# A minibinder for lumazine synthase: review of the interface

The target is 6,7-dimethyl-8-ribityllumazine synthase from Herpetosiphon aurantiacus.

Target sequence: MNVIEGNLIGTGLRVAIVIARWNDFIGGNLLEGAVNTLKRHGVNDDDISVAWCPGSYEIPLVVKKIAERGQHDAIITLGAVIRGATSHYEVVVNAVSSGVTKVMHDTGIPVLLGVLTTDTIEQAIERAGTKAGNKGSECAVAAIEMANLLKQL

Starting binder sequence: HHTEEEKREARRERILKHLREQYEQFLRRVARAAKEAEDSEEGREYLRKVLKIFRRFLRWARRTIRMIENGEDEILERYFDR

Computed backbone of the complex, before any changes:
Amino acid sequence: MNVIEGNLIGTGLRVAIVIARWNDFIGGNLLEGAVNTLKRHGVNDDDISVAWCPGSYEIPLVVKKIAERGQHDAIITLGAVIRGATSHYEVVVNAVSSGVTKVMHDTGIPVLLGVLTTDTIEQAIERAGTKAGNKGSECAVAAIEMANLLKQL
Amino acid sequence: HHTEEEKREARRERILKHLREQYEQFLRRVARAAKEAEDSEEGREYLRKVLKIFRRFLRWARRTIRMIENGEDEILERYFDR
Repeated sequence: MNVIEGNLIGTGLRVAIVIARWNDFIGGNLLEGAVNTLKRHGVNDDDISVAWCPGSYEIPLVVKKIAERGQHDAIITLGAVIRGATSHYEVVVNAVSSGVTKVMHDTGIPVLLGVLTTDTIEQAIERAGTKAGNKGSECAVAAIEMANLLKQL
Repeated sequence: HHTEEEKREARRERILKHLREQYEQFLRRVARAAKEAEDSEEGREYLRKVLKIFRRFLRWARRTIRMIENGEDEILERYFDR
């Protein structure tokens, strides 16, 4: 049996992070978790780039531009979409999910979805480095694994 | 034009109401975390983590209020319910 898998050694990897400014009280903690985890796995600080955009709806366009330049081994998306009083929540969630998926398939670059989508602020807090881990850190590990996996394929 | 002023006031009221609701939810979370901190070191560590995010929230809320004061509420509405 020939097993192909990515290791968790980040040395030499170039990682882009696209993060939404809206709700950046959550996003800031996600970013901290992602960056700290990338560095702990050997990604050089100089090989991490961070692009801020206004809201999560804008994330797919920024990801597309970055991916098309072909200068990164993985892209991490971070943000928080917290359900409000209107149906705009579903519109944003669908646009982010669909847009990120399309970029990943069109370019072959792994794009990790670290945009939290929650009904309450409390749910977002739990996933941003308190009781239920840090989604940004989880995405960083997956980004390293995917980048190393894809280099073998 | 006074119709536009009515829309603007309604928009500001929606944004401020949402901010107040988020703040109240956050305070309840902080209060719960503070209560857990009385019982264990794990609870105290949780409180520290929640307070870190709370400080970020206060900065974010102040920026948002400043945008409302500067007449940028239309921009805020594009993102506030998202």

All structures here were computed, and so were all changes in binding, which reflect how favorably a structure prediction model rated each variant's interface; nothing was measured.

## Target Trp22 and the middle of helix 2

Introduced into this binder, Phe80→Met was predicted to be a neutral change for binding. Residue 80 sits on the binder's helix 3, where the phenylalanine rested against the target's Trp22. Methionine kept that contact, and Gln25 on helix 1 gained a side-chain hydrogen bond to the backbone of the target's Ile121. One plausible reading is that any sizeable nonpolar side chain can cover Trp22 from here. The edit was not carried forward, so the starting design remained the template.

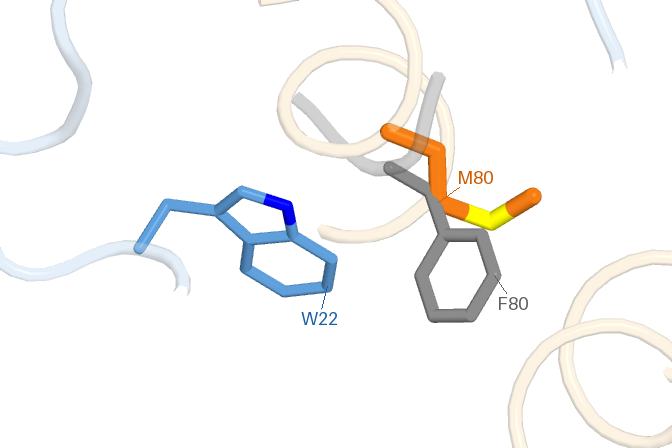
Close-up of Phe80→Met beside the target's Trp22, with the old side chain in gray, the new one in orange and the target's residues in blue. The close-ups each come from a single predicted structure, whose polar contacts are dashed; some don't hold up in repeat predictions, and the text doesn't count them.

The binder was next altered by Ile53→Thr and Phe80→Glu together. Its predicted grip on the target was thereby loosened. In the template, Ile53 on helix 2 lay against the target's Phe25, Asn29 and Ile125, while Phe80 covered Trp22. Neither replacement settled into a reliable position in the model. Both edits put a more polar side chain where a nonpolar one had been, which probably suits these surroundings poorly. The pair was tested as one, so the predicted loss cannot be divided between them. The template stayed as it was.

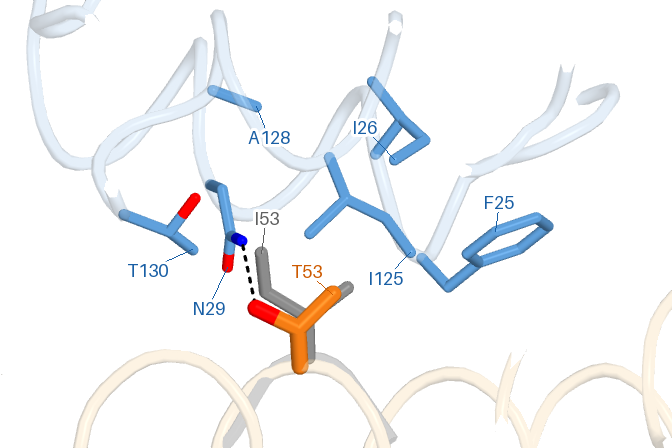
Close-up of Ile53→Thr with the target's Phe25, Ile26, Asn29, Ile125, Ala128 and Thr130.

## Helix 2 facing target Asn29 and Thr130

For the candidate with Tyr46→Trp and Arg56→Phe, predicted target affinity was far lower than the template's. Both positions are on helix 2. Tyr46 had touched the target's Thr130 and Lys131; Arg56 had lain along Phe25 and Gly28 and formed a hydrogen bond to Asn29. The model placed neither new side chain with confidence. Phenylalanine cannot replace arginine's charge or its side-chain hydrogen bonding, which may account for part of the predicted drop, but the tryptophan was never tested separately. Neither edit was kept.

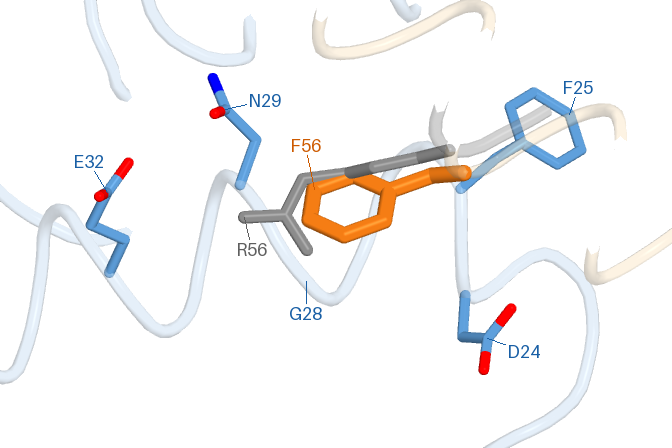
Close-up of Arg56→Phe with the target's Asp24, Phe25, Gly28, Asn29 and Glu32.

Relative to the template, Lys49→Tyr was predicted to make the binder a poorer binder of the target. Lys49, also on helix 2, had rested against the target's Thr130. The tyrosine found no dependable position there. A rigid aromatic ring may be harder to accommodate at this spot than lysine's long, flexible chain. This edit stood alone, so the predicted loss belongs to it. The lysine stayed in the template.

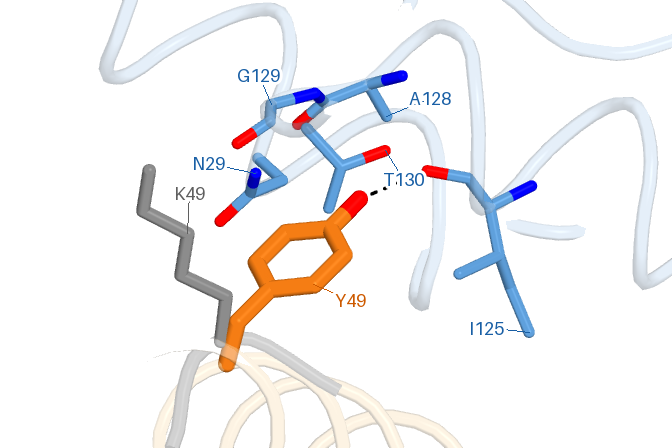
Close-up of Lys49→Tyr with the target's Asn29, Ile125, Ala128, Gly129 and Thr130.

## Helix 1 and the target's Trp22 to Phe25 stretch

His18→Ser gave predicted affinity at parity with the template. Residue 18 is on helix 1, and neither the histidine nor the serine held a lasting contact with the target. With no interaction to lose, an unchanged prediction is unsurprising. The position appears to tolerate a small polar residue, though this says little about other side chains. The histidine was retained.

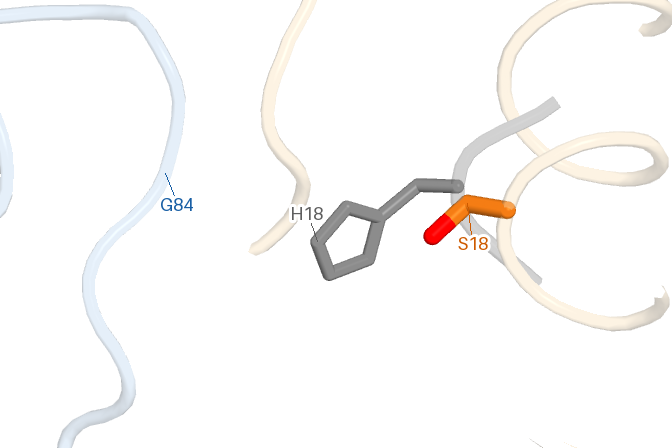
Close-up of His18→Ser near the target's Gly84.

The combination of Gln25→Arg and Trp60→Phe was expected to strengthen the complex with the target. On helix 1, Gln25 had touched the target's Ile121; the arginine kept that contact, reached Glu122 as well and formed a salt bridge with it. On helix 2, the phenylalanine held the same three neighbors as the tryptophan: Trp22, Asn23 and Phe25. The new pairing of opposite charges offers a possible reason for the predicted gain, but the edits were never separated, so neither can claim it. Both were carried forward, and the template now had Arg25 and Phe60.

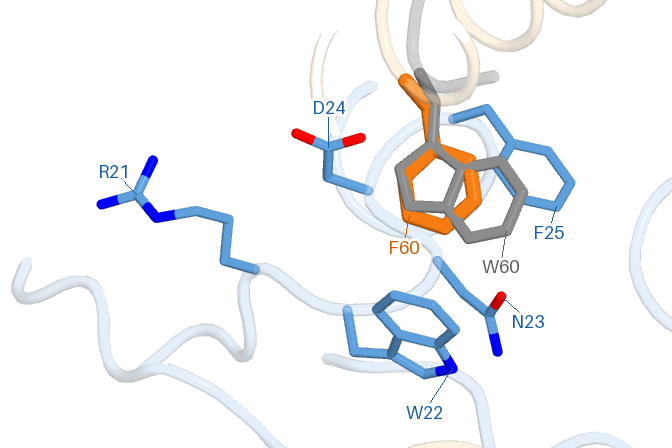
Close-up of Trp60→Phe with the target's Arg21, Trp22, Asn23, Asp24 and Phe25.

Introduced into this new template, Phe60→Tyr with Arg63→Ala was predicted to be a setback for binding. Tyr60 kept its contact with the target's Phe25 but lost those with Trp22 and Asn23. Further along helix 2, Arg63 had formed a salt bridge with the target's Asp24, and alanine left nothing in its place. Removing a positive charge that faced an acidic residue is a likely cost, but the change at position 60 came with it and may have contributed. Phe60 and Arg63 both stayed.

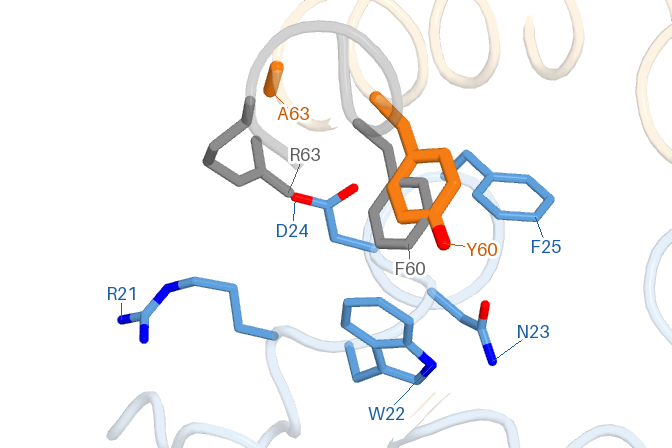
Close-up of Phe60→Tyr and Arg63→Ala with the target's Arg21, Trp22, Asn23, Asp24 and Phe25.

The binder was then altered by Arg25→Glu and Thr64→Val. Its predicted grip on the target was kept about as it was. Glu25 still touched the target's Ile121 but gave up both the contact and the salt bridge with Glu122. Meanwhile, the binder's Arg29, one turn along helix 1, formed a salt bridge with that same Glu122, which may have compensated. On helix 2, Val64 made a firmer contact with Trp22 than the threonine had. Since the two edits were made together, a small gain and a small loss could be hidden here. The template did not change.

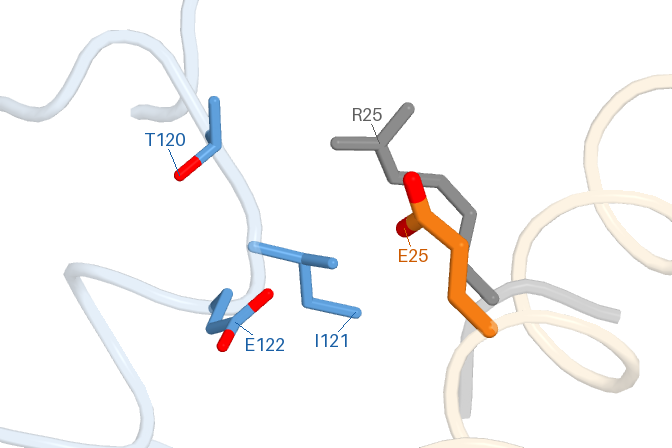
Close-up of Arg25→Glu with the target's Thr120, Ile121 and Glu122.

For the candidate with Phe60→Leu and Arg78→Tyr, predicted target affinity was far lower than the template's. Leu60 held on to the target's Phe25 but lost Trp22 and Asn23. On helix 3, Arg78 had made only a faint contact with His88, and Tyr78 made an equally faint one with Glu58. The loss of an aromatic ring beside Trp22 and Phe25 may have mattered, although this pairing could not show how much each edit contributed. Phe60 and Arg78 remained in place.

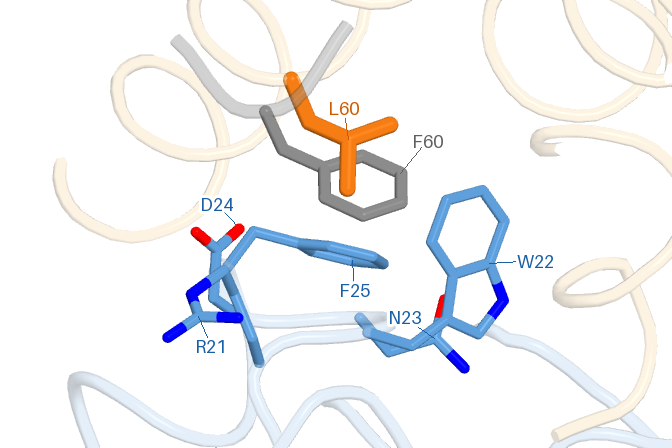
Close-up of Phe60→Leu with the target's Arg21, Trp22, Asn23, Asp24 and Phe25.

## Helix 1 against target Ile121 and Ile125

Relative to the template, Arg29→Leu was predicted to make the binder a better binder of the target. Arg29 on helix 1 had lain against the target's Glu122 and formed a salt bridge with Glu126. The leucine gave up both and rested on Ile125 instead, while Asp81, in the binder's C-terminal loop, lost a contact with His88. Nonpolar contact with Ile125 was plausibly worth more to the model than the charge pair. As a single edit, it can be credited with the predicted gain. Leu29 joined the template.

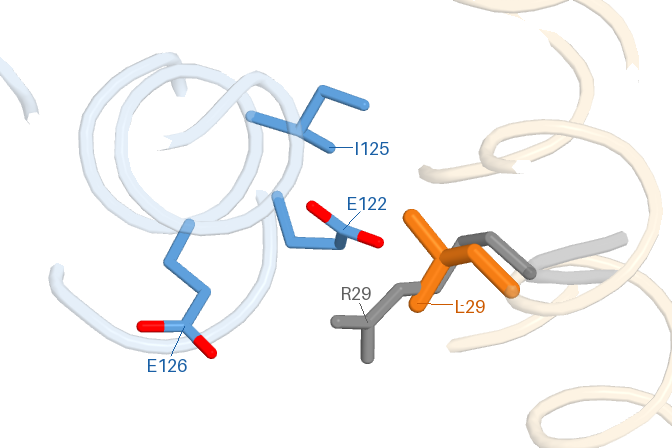
Close-up of Arg29→Leu with the target's Glu122, Ile125 and Glu126.

Arg25→Lys with Ile53→Val gave a loss of predicted affinity. Lys25 still touched the target's Ile121, but the contact and salt bridge with Glu122 were gone. On helix 2, Val53 stayed against Phe25 and Ile125 and lost Asn29. Valine is smaller than isoleucine and fills less space, so it may have covered this area less well. The lysine could equally have played a part, and the pair does not settle the matter. Arg25 and Ile53 were both retained.

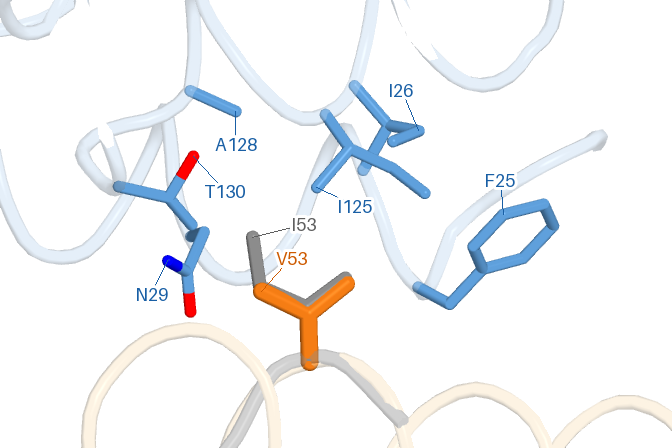
Close-up of Ile53→Val with the target's Phe25, Ile26, Asn29, Ile125, Ala128 and Thr130.

The combination of Phe26→Ile and Arg82→Gln was expected to strengthen the complex with the target. On helix 1, the binder's Ile26 kept the phenylalanine's contacts with Ile121 and Ile125 but not the one with Phe25. In the C-terminal loop, Gln82 still lay against Val92, and its backbone gained a hydrogen bond to Asn23. Nearby, Asp81 regained its contact with His88, while Ile53 lost its contact with Phe25. The contacts do not show which edit drove the predicted gain. Both entered the template, alongside Arg25, Leu29 and Phe60.

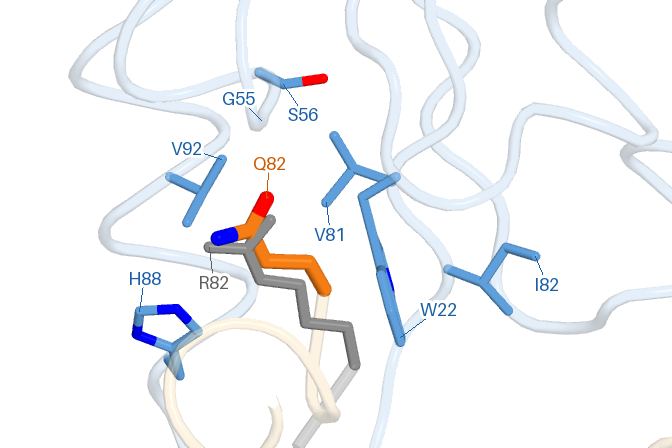
Close-up of Arg82→Gln with the target's Trp22, Gly55, Ser56, Val81, Ile82, His88 and Val92.

## Helix 2 and helix 3 around target Thr130 and Trp22

Introduced into this binder, Lys49→Arg with Thr64→Val was predicted to be a neutral change for binding. Arg49 kept the lysine's contact with the target's Thr130, and Val64 again touched Trp22 more firmly than threonine did. Arginine shares lysine's positive charge and long, flexible chain, which probably explains why it fitted where tyrosine had not. The extra contact from Val64 brought no visible predicted benefit. Lys49 and Thr64 stayed in the template.

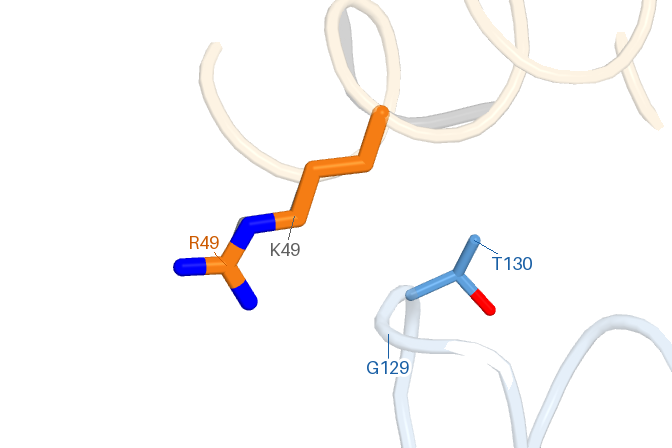
Close-up of Lys49→Arg with the target's Gly129 and Thr130.

The binder was altered by Phe60→Leu and Tyr79→Phe. Its predicted grip on the target was thereby loosened. Leu60 kept Asn23 and Phe25 but lost Trp22, while Ile53 regained a contact with the target's Phe25. On helix 3, Phe79 preserved everything listed for the tyrosine: contacts with Trp22, Pro54 and Gly55, and a hydrogen bond from its own backbone to Trp22. The visible change at the edited sites was therefore at position 60, which makes the leucine the likelier cause, though not a proven one. The template kept Phe60 and Tyr79.

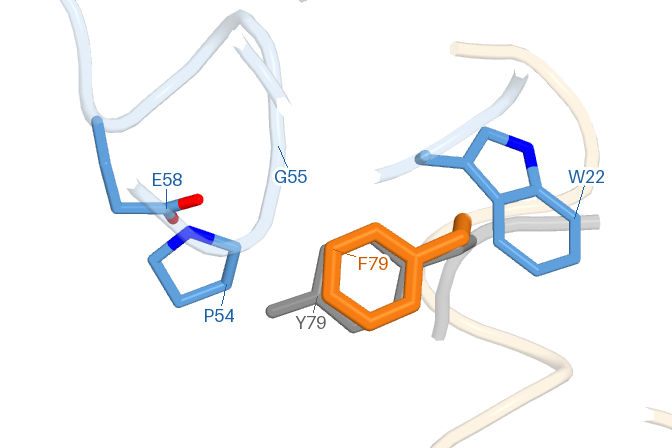
Close-up of Tyr79→Phe with the target's Trp22, Pro54, Gly55 and Glu58.

For the candidate with Val50→Gln and Ile53→Met, predicted target affinity was far lower than the template's. Both residues are on helix 2. Gln50 still touched the target's Thr130. Met53 kept Asn29 and Ile125, lost Thr130 and gained the target's Ile26. The whole binder also shifted: Arg25 lost its contacts with Ile121 and Glu122, and the binder's Ile26 lost Ile125, while His18, Leu29 and Phe54 picked up new contacts with Gly84, Glu122 and Ile125 respectively. That disturbance of helix 1 may underlie the predicted drop, but neither edit can be singled out. Val50 and Ile53 remained.

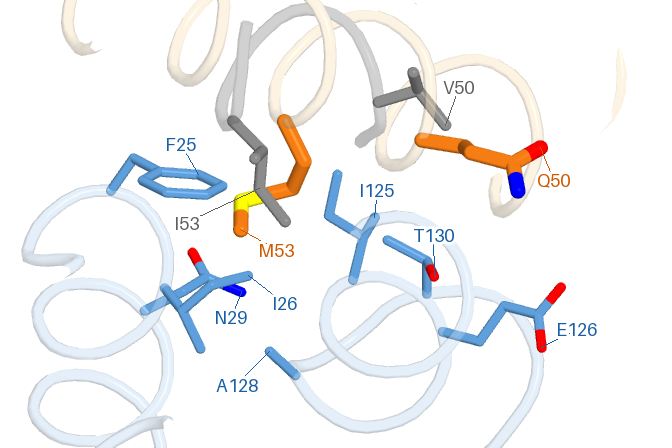
Close-up of Val50→Gln and Ile53→Met with the target's Phe25, Ile26, Asn29, Ile125, Glu126, Ala128 and Thr130.

Relative to the template, Tyr79→Phe with Phe80→Ala was predicted to make the binder an equivalent binder of the target. Phe79 again kept the tyrosine's contacts and the backbone hydrogen bond. Ala80 no longer reached the target's Trp22, but Thr64 now rested on it. Gln82 exchanged Val92 for His88, to which it also formed a hydrogen bond. These new contacts may have made up for the lost ring. Neither edit was carried forward.

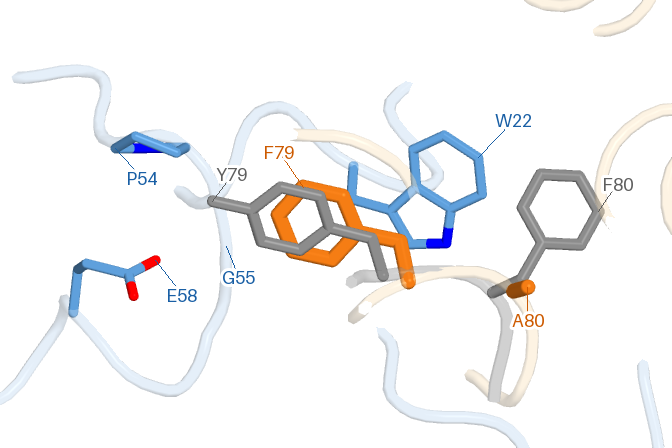
Close-up of Tyr79→Phe and Phe80→Ala with the target's Trp22, Pro54, Gly55 and Glu58.

Phe60→Leu, this time on its own, gave a loss of predicted affinity. The leucine kept Asn23 and Phe25 and lost Trp22. Ile53 regained the target's Phe25, and Asp81 lost a hydrogen bond to Thr86. An aromatic side chain probably suits the neighboring rings of Trp22 and Phe25 better than a branched aliphatic one. Here the predicted loss belongs to the leucine alone. Phe60 was retained.

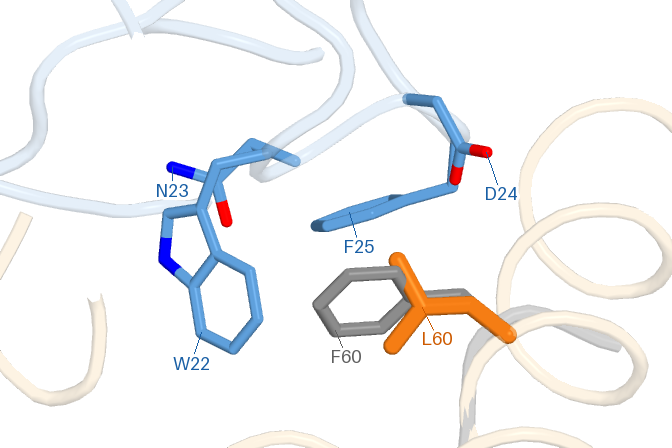
Close-up of Phe60→Leu with the target's Trp22, Asn23, Asp24 and Phe25.

## The resulting design

The best design was the template carrying Gln25→Arg, Phe26→Ile, Arg29→Leu, Trp60→Phe and Arg82→Gln. It was predicted to bind far better than the starting design, with a confidently modelled interface.

Final binder sequence: HHTEEEKREARRERILKHLREQYERILRLVARAAKEAEDSEEGREYLRKVLKIFRRFLRFARRTIRMIENGEDEILERYFDQ

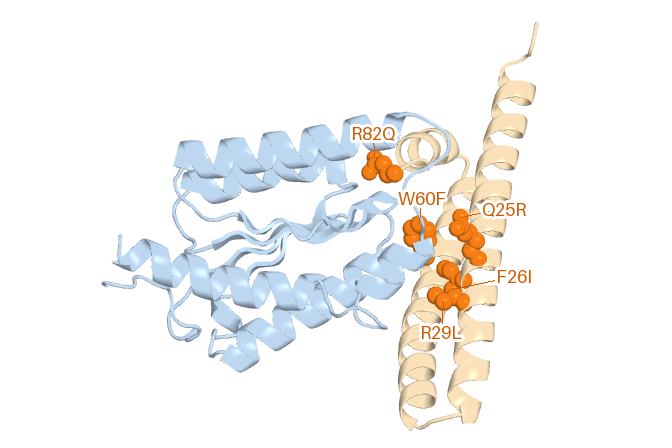
The whole final complex, with the target in pale blue, the binder in pale orange and the side chains that differ from the start shown as orange spheres.

## What this target wants from a binder

The predictions favor a nonpolar helix 1 face against the target's Ile121 and Ile125. Leucine at position 29 has the clearest support, having been tested alone. Isoleucine at 26 is promising but arrived with Gln82. Arginine at 25 can pair with Glu122, yet its value is uncertain: glutamate there was predicted to be neutral while Arg29 was still present, and the lysine variant also changed position 53.

On helix 2, the predictions favor phenylalanine at 60, near Trp22 and Phe25. Leucine was predicted to be worse each time, including alone; tyrosine also fared worse, but alongside the loss of Arg63. Isoleucine is the safest choice at 53, since threonine, valine and methionine all came with predicted losses, though always with a second edit. Position 49 suits a long, positively charged chain and not tyrosine. Keeping Tyr46, Arg56 and Arg63 is prudent, although none was tested alone. The salt bridges from Lys52 to Glu32 and from Glu36 to Lys131 were never probed.

Helix 3 looks more forgiving. Position 80 accepted methionine, and alanine when paired with Phe79, without predicted loss; glutamate appeared only in a weaker pair. Phenylalanine at 79 seems tolerable. What to avoid, on these predictions, is polarity at 53, loss of the aromatic ring at 60, and giving up charged partners of Asp24 or Asn29's hydrogen bond without a replacement.